The starting design was a 119-residue nanobody, modelled against a thioesterase domain-containing protein from a Deltaproteobacteria bacterium. It lay along the target's N-terminal helices, touching them with both its CDR loops and its framework.

Target sequence: MSTPMSELVAQLVKLNPEARASAINAFSGGLDAHLGLRFTWCDQDKVIATLTAQQEHTQVYGLVHGGVYCSMVEAVGSCGSAMRHLPSGRLPVGVKNQTEFRRGVRAGTILTATGIPSETTEDGSTWQVEITDPSGRLCASGRLTTRALPPGTPVGGKALRLPTSGS

Starting nanobody: QVQLVESGGGLVQAGGSLRLSCAASGYTYSINNVGWYRQAPGKERELVAGINLITGDTYYADSVKGRFTISRDNAKNTVYLQMNSLKPEDTAVYYCAANSPGVLGFDYWGQGTQVTVSS

Structure prediction before any mutation:
Amino acid sequence: MSTPMSELVAQLVKLNPEARASAINAFSGGLDAHLGLRFTWCDQDKVIATLTAQQEHTQVYGLVHGGVYCSMVEAVGSCGSAMRHLPSGRLPVGVKNQTEFRRGVRAGTILTATGIPSETTEDGSTWQVEITDPSGRLCASGRLTTRALPPGTPVGGKALRLPTSGS
Amino acid sequence: QVQLVESGGGLVQAGGSLRLSCAASGYTYSINNVGWYRQAPGKERELVAGINLITGDTYYADSVKGRFTISRDNAKNTVYLQMNSLKPEDTAVYYCAANSPGVLGFDYWGQGTQVTVSS
Repeated sequence: MSTPMSELVAQLVKLNPEARASAINAFSGGLDAHLGLRFTWCDQDKVIATLTAQQEHTQVYGLVHGGVYCSMVEAVGSCGSAMRHLPSGRLPVGVKNQTEFRRGVRAGTILTATGIPSETTEDGSTWQVEITDPSGRLCASGRLTTRALPPGTPVGGKALRLPTSGS
Repeated sequence: QVQLVESGGGLVQAGGSLRLSCAASGYTYSINNVGWYRQAPGKERELVAGINLITGDTYYADSVKGRFTISRDNAKNTVYLQMNSLKPEDTAVYYCAANSPGVLGFDYWGQGTQVTVSS
């Protein structure tokens, strides 16, 4: 017996993209919430999120840590994959994050991550993400590849088995 | 591990106000978010409002924006739903729900409290 979509997910799929982003922000947790990531648009064709860089996001030279860019790519790509796969009851998990760092920024900079899908199959999707500063300059770009787990696969709150490609 | 108890429901005339409370006990620091759902007879349960306990971000359904306000009192481990300008269509059983880190959806639910708005 497959598990139906959760009450929260069922509600989210009915919302327009801006309202969905608002709901996602109200119900987010973990790293995304603690980083201060805020979605502004979420649908199956585009995801937009912002992060206002703070001192805690910087590395020893005072620039935003490259890991923050990776985290933004992960969050935006995961949201996009969820938009594509959760309506059918599949559970996306990230399997590969490739992020290139193009420009360093300081605390105070508002970063915008914009994701679009580049490939979607029944078994997963890949999202391309560009991170820009307020002037529109490219600060980082990345790709997140996810695997969409079959309906009914148990999902715990803790580290379950990570997806493997059969390697 | 977490128990949620709603209170504050009752009968009220249209245009009136009620404040619902969702008191959490047990392992409460593991809760990230609280949502309020409602279910009227013969209707699907709908998400009414939500609050992120980490960021403070809130969500409101269009049907209640401007009339309902969600808030929290961390000292009491309680989330409130202030319902103003109540209408007969707000009549429902109201449930609070919470999720914890790493859970897709709400893993704790209260028993519900009845709100009845008479015309």

With each chain numbered sequentially, the binder's Asn33, Leu47, Tyr59 and Phe106 gathered around the target's Phe27. Asn52 in CDR2 hydrogen-bonded to the target backbone at Asn25, Ala26 and Ser28. The binder's Glu44, Arg45 and Asp57 formed salt bridges with the target's Lys14, Glu7 and Arg38, respectively.

Every structure and every effect on binding came from computation, not experiment. Each candidate was built on the baseline, the best design up to that point, and compared with it.

The first candidate carried L104F, in CDR3, and its predicted affinity rose. Leu104 had only grazed the target's Ser6, whereas the larger ring lay against the target's Lys158. The pose shifted too: the binder's Ala97 reached the target's Pro4, Phe106 left the target's Phe27, and Asn33 moved a backbone-directed hydrogen bond from Ala26 to Phe27. The gain may have come from this resettling as much as from the ring. The edit was kept.

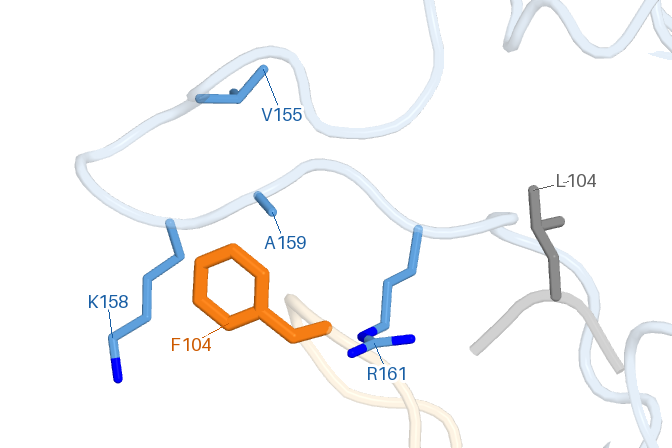
L104F near the target's Lys158 and Arg161, with the old binder laid onto the new pose; the old side chain is gray, the new one orange and the target's residues blue. These views use one predicted model apiece and draw its polar contacts as dashes; the description keeps to bonds found in a majority of the models.

With T55Y+A98R+Y108A, predicted binding was essentially unchanged. Tyr55 in CDR2 covered the target's Ala33 and His34, where threonine had touched only Ala33, but neighbouring Ile54 lost both contacts, so this looked like a swap. In CDR3, Arg98 and Ala108 merely brushed the target's Pro4. The baseline stayed.

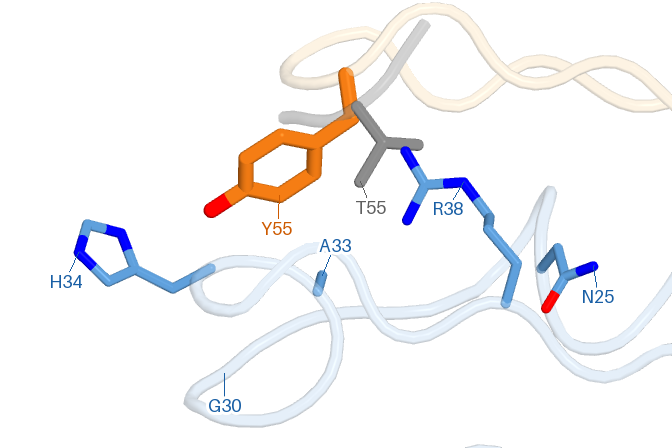
T55Y beside the target's Ala33 and His34.

N33S+S100L+P101L was predicted to bind more tightly and became the baseline. Ser33 in CDR1 still packed against the target's Phe27, though without the asparagine's hydrogen bond, and the pose shifted. CDR3 positions 100 and 101 had no steady target contact before or after. The contacts did not explain the gain, and no single edit could be credited.

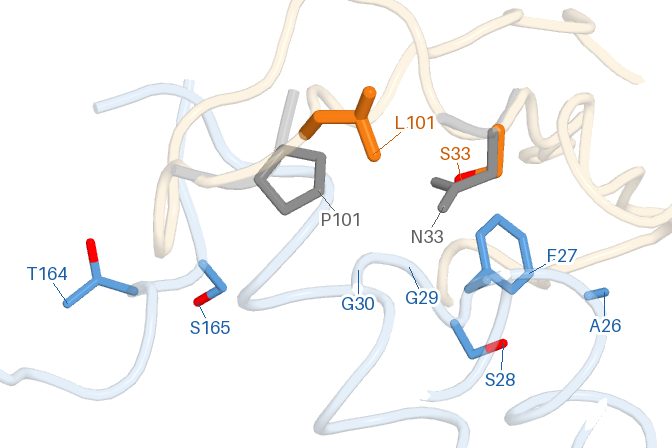
N33S and P101L, with the target's Ala26 to Gly30.

Next came N52R+T55I, and predicted affinity fell sharply. No reliable pose emerged, so only the old contacts offered a clue. The binder's Asn52 had fitted against the target backbone from Asn25 to Ser28, while Thr55 had simply rested on Ala33. A long, charged arginine plausibly could not stand in for that compact amide, though the two edits were not separated.

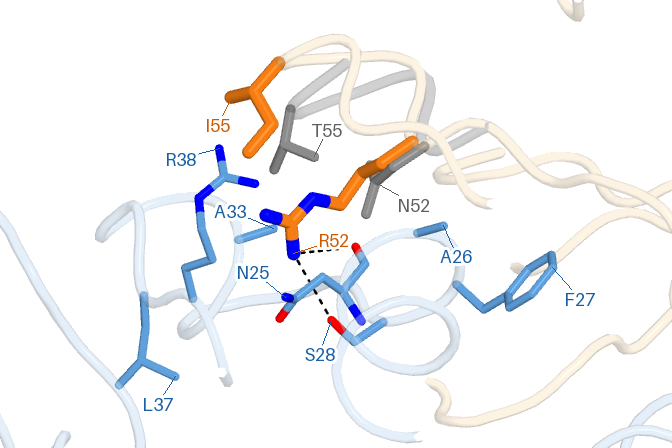
N52R and T55I near the target's Asn25, Ala26, Ser28 and Ala33.

For N52S+I54R+D107L, predicted binding was weaker. Ser52 kept the main-chain hydrogen bond to the target's Ala26 but lost those to Asn25 and Ser28, perhaps being too short to reach. Arg54 only skimmed the target's Ala33, where isoleucine had packed. In CDR3, Leu107 traded aspartate's contact with the target's Pro4 for packing on Met5 and a backbone hydrogen bond to Thr3. None of these edits was kept.

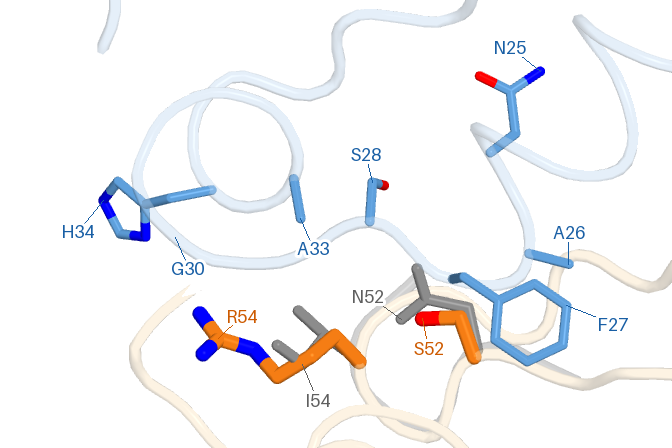
N52S and I54R, with the target's Asn25, Ala26, Ser28 and Ala33.

The single edit S33M reduced predicted binding. Serine had packed only on the target's Phe27, and methionine extended that to Ser28 and Gly29. But the pose moved, and although the binder's Tyr59 and Val103 gained contacts, its Asn32 lost a hydrogen bond to the target's Ser28 backbone. The extra bulk seemed to disturb a close fit, so serine remained.

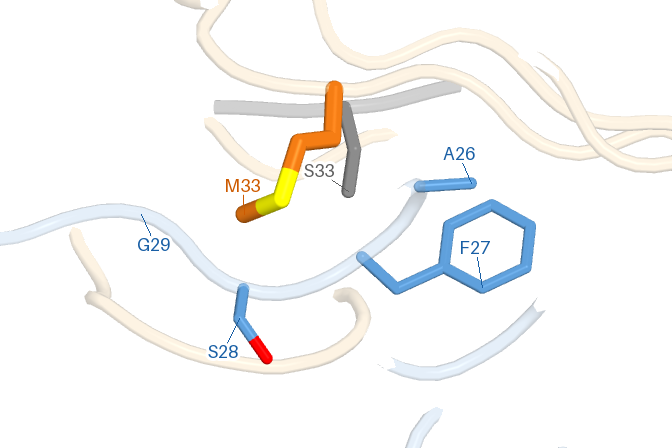
S33M against the target's Phe27, Ser28 and Gly29.

T55L+D57P+D107G left predicted affinity about where it was. Pro57 preserved the packing on the target's Asn25 and Arg38 but could not form the salt bridge. Leu55 and Gly107 only grazed the target's Ala33 and Pro4, where their predecessors had packed. The salt bridge therefore looked dispensable, at least in this combination. The baseline held.

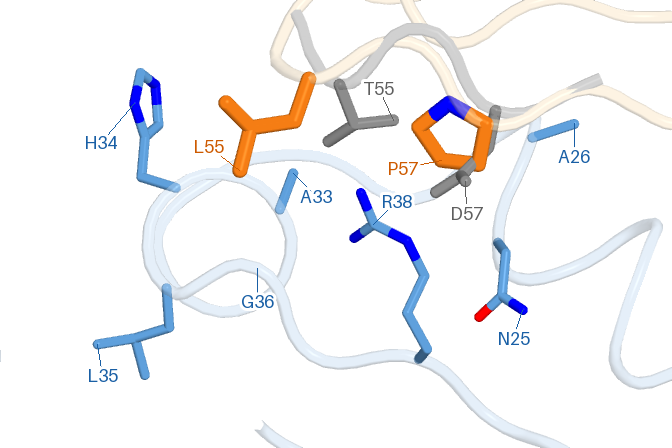
D57P and T55L near the target's Asn25, Ala33 and Arg38.

S33W+D107W was predicted to bind much more weakly and was dropped. Trp33 still touched the target's Phe27, and Trp107 added Pro163 to the existing Pro4 contact. However, the pose shifted: the framework's Tyr37 and Leu47 lost their packing on the target's Glu7 and Gln11, and Asn52 lost its hydrogen bond to Asn25. One or both large rings may have levered the binder out of place.

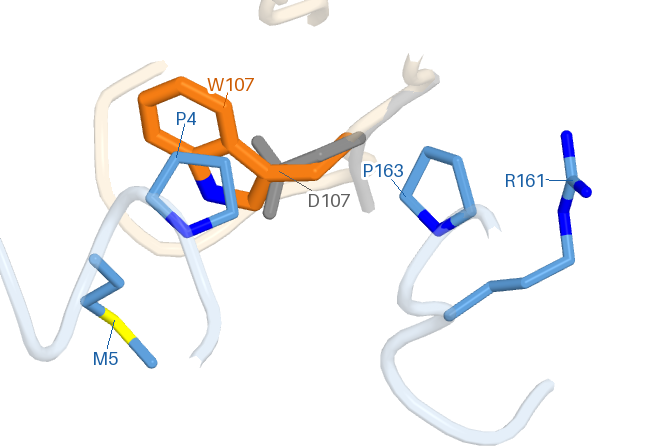
D107W near the target's Pro4 and Pro163, with the old binder laid onto the new pose.

With I51D+N52S+Y59I, all in CDR2, predicted affinity fell steeply. The variant had no dependable pose. In the baseline, Tyr59 had spread across the target's Leu15, Ser22 and Ala23, a patch that isoleucine would probably cover less well. Ile51 had hardly touched the target, but a charge there might have unsettled the fold, and the amide of Asn52 was gone again. The blame could not be divided.

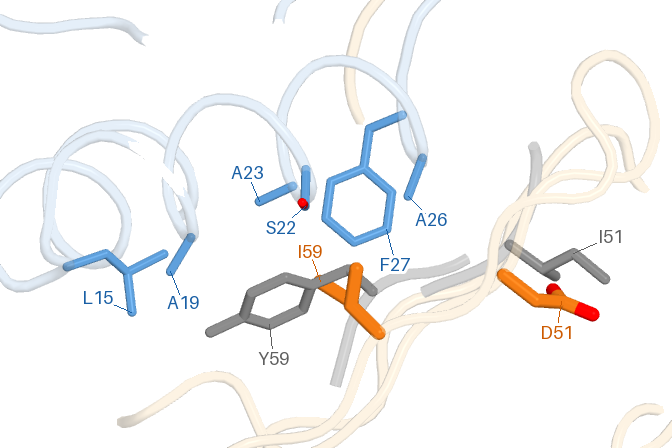
Y59I and I51D, with the target's Leu15, Ser22, Ala23 and Ala26.

I54R+F104L improved predicted binding, and both edits were carried forward. Phe104 had by then lost any steady contact, and the restored leucine packed on the target's Met5, a suitably hydrophobic partner. Arg54 gave up isoleucine's contact with the target's Ala33 and found no steady replacement. Elsewhere, the binder's Ser33 gained a hydrogen bond to the target's Ala26 backbone. Neither edit was isolated, but the better residue at position 104 appeared to depend on the surrounding design.

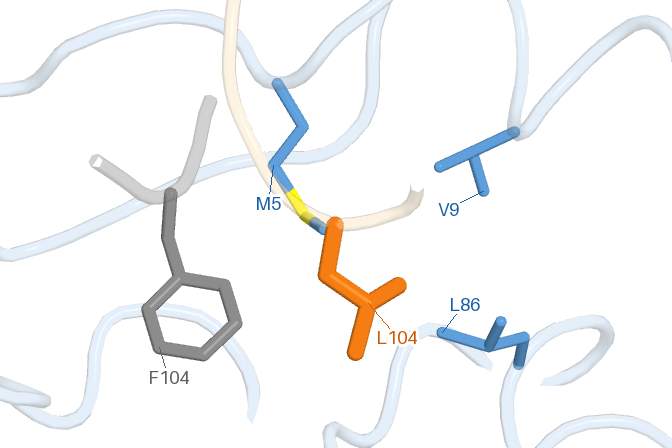
F104L near the target's Met5, Val9 and Leu86, with the old binder laid onto the new pose.

Predicted binding was far weaker for I51T+Y59K+D107L. No pose could be trusted, but two of the replaced residues had been well engaged. Tyr59 had covered the target's Leu15, Ala19, Ser22 and Ala23, a largely nonpolar surface likely to suit a ring better than a lysine. Asp107 in this baseline hydrogen-bonded to the target's Ser6 and the backbone of Glu7, which a leucine side chain could not do. Ile51 had made only glancing contact. The candidate was set aside.

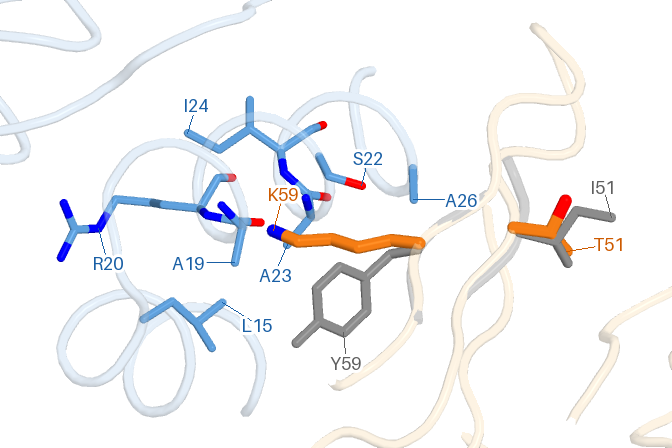
Y59K and I51T near the target's Leu15, Ala19, Ser22 and Ala23, with the variant laid onto the earlier design's pose.

S33D, on its own, caused a large fall in predicted affinity. Aspartate still packed on the target's Phe27 but lost serine's hydrogen bond to the Ala26 backbone. A hydroxyl can donate to a backbone carbonyl, whereas a carboxylate cannot, and burying a charge beside an aromatic ring probably added to the cost. Serine stayed.

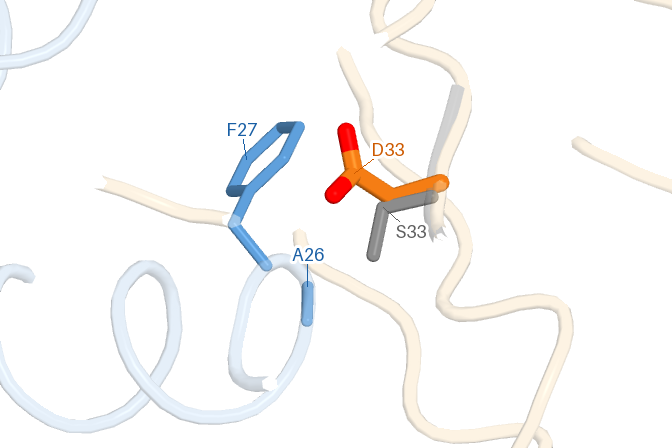
S33D beside the target's Ala26 and Phe27.

The pair Y59L+F106Y was predicted to bind more weakly. Leu59 held on to the target's Ser22 and Ala23 but no longer reached Leu15 or Ala19. Tyr106 left the target's Thr3, where phenylalanine had packed, and only brushed Lys158. Hydrogen bonds from the binder's Ser33, Leu47 and Thr58 also disappeared. Hydrophobicity without reach seemed insufficient at position 59, although either edit could have contributed.

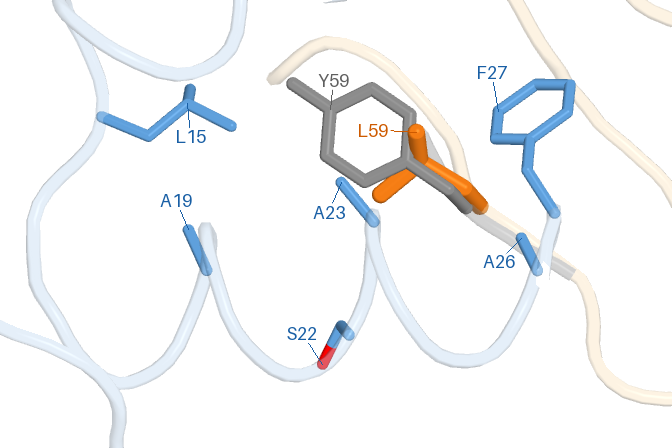
Y59L, with the target's Leu15, Ala19, Ser22 and Ala23.

With N52D+L104D, predicted binding was greatly reduced. Asp52 had nearly the shape of asparagine and kept its contacts with the target's Ala26, yet it lost the hydrogen bonds to the Asn25 and Ser28 backbone, consistent with the missing amide donor. Asp104 let go of the target's Met5, and the binder's Asn32 and Ser33 each lost a hydrogen bond. Both sites appeared poorly suited to a negative charge, and the baseline stood.

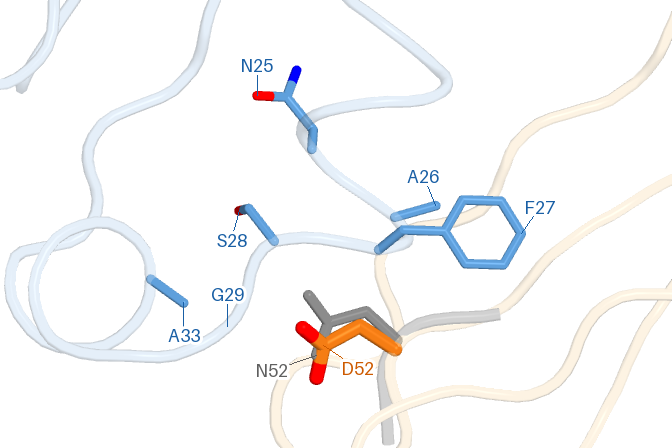
N52D beside the target's Asn25, Ala26 and Ser28.

Predicted affinity fell with G50T+D57Y+F106V. Thr50 pressed on the target's Ala26 and Phe27, which glycine had scarcely touched, and the binder's Asn52 lost its main-chain hydrogen bond to Ala26, possibly through crowding. Val106 lost phenylalanine's contact with the target's Thr3. Tyr57 packed on the target's Asn25 and Arg38 without the salt bridge, a loss tolerated earlier, so suspicion fell more on the other two edits.

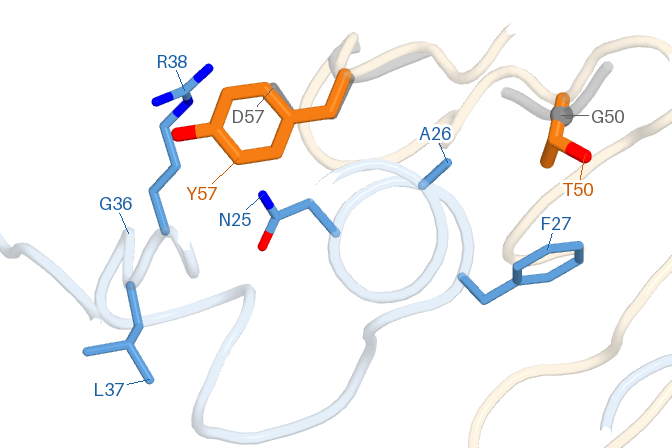
D57Y and G50T near the target's Asn25, Ala26, Phe27 and Arg38.

For S33N+N99Q+V103S, predicted binding was much weaker. Asn33 packed on the target's Phe27 but lacked serine's hydrogen bond to Ala26. In CDR3, Asn99 had hydrogen-bonded to the target's Ser6 and packed on Phe27, while the longer glutamine barely met that ring. Val103 had nestled among the target's Leu8, Ile24 and Phe27, whereas serine made no steady contact, and neighbouring Leu104 slipped off Met5. The loop had probably lost a hydrophobic anchor, though the three edits were not separated.

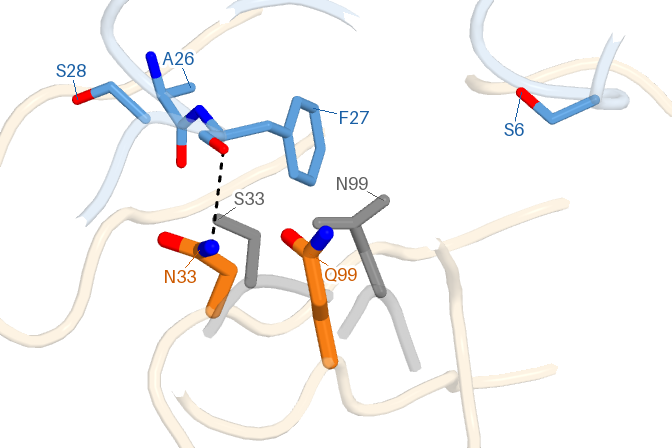
S33N and N99Q, with the target's Ser6, Ala26 and Phe27.

The best design overall was thus the baseline established by I54R+F104L. With position 104 back at leucine, it differed from the start by N33S+I54R+S100L+P101L. It was predicted to bind much more tightly than the starting nanobody, with a confidently modelled interface.

Final nanobody: QVQLVESGGGLVQAGGSLRLSCAASGYTYSINSVGWYRQAPGKERELVAGINLRTGDTYYADSVKGRFTISRDNAKNTVYLQMNSLKPEDTAVYYCAANLLGVLGFDYWGQGTQVTVSS

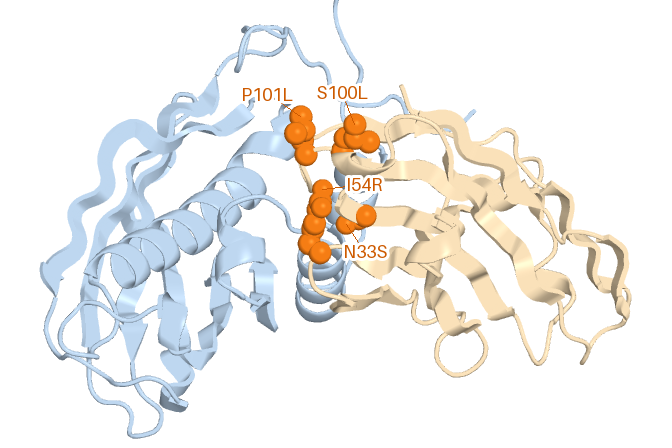
The whole final complex, with the target pale blue, the binder pale orange and the side chains that differ from the start as orange spheres.

Taken together, the predictions favored a close fit around the target's Phe27 and the backbone beside it. That meant a small, neutral hydrogen-bond donor at binder position 33, an asparagine amide at 52, and probably glycine at 50. They favored a broad aromatic ring at 59 over the target's Leu15 and Ala23, hydrophobic Val103 among Leu8, Ile24 and Phe27, and Leu104 on Met5. Near the target's N-terminus, the binder's Asn99 and Asp107 supplied hydrogen bonds to Ser6, and Phe106 packed on Thr3. The framework's Tyr37, Glu44, Arg45, Leu47 and Trp109 held the first helix but were never varied.

Binder positions 55 and 57 looked more forgiving. The predictions disfavored bulk or negative charge at 33, the clearest lesson because single edits showed it. Less certainly, since the edits came in groups, they disfavored replacing Asn52, giving up the ring at 59, or making 103 or 104 polar.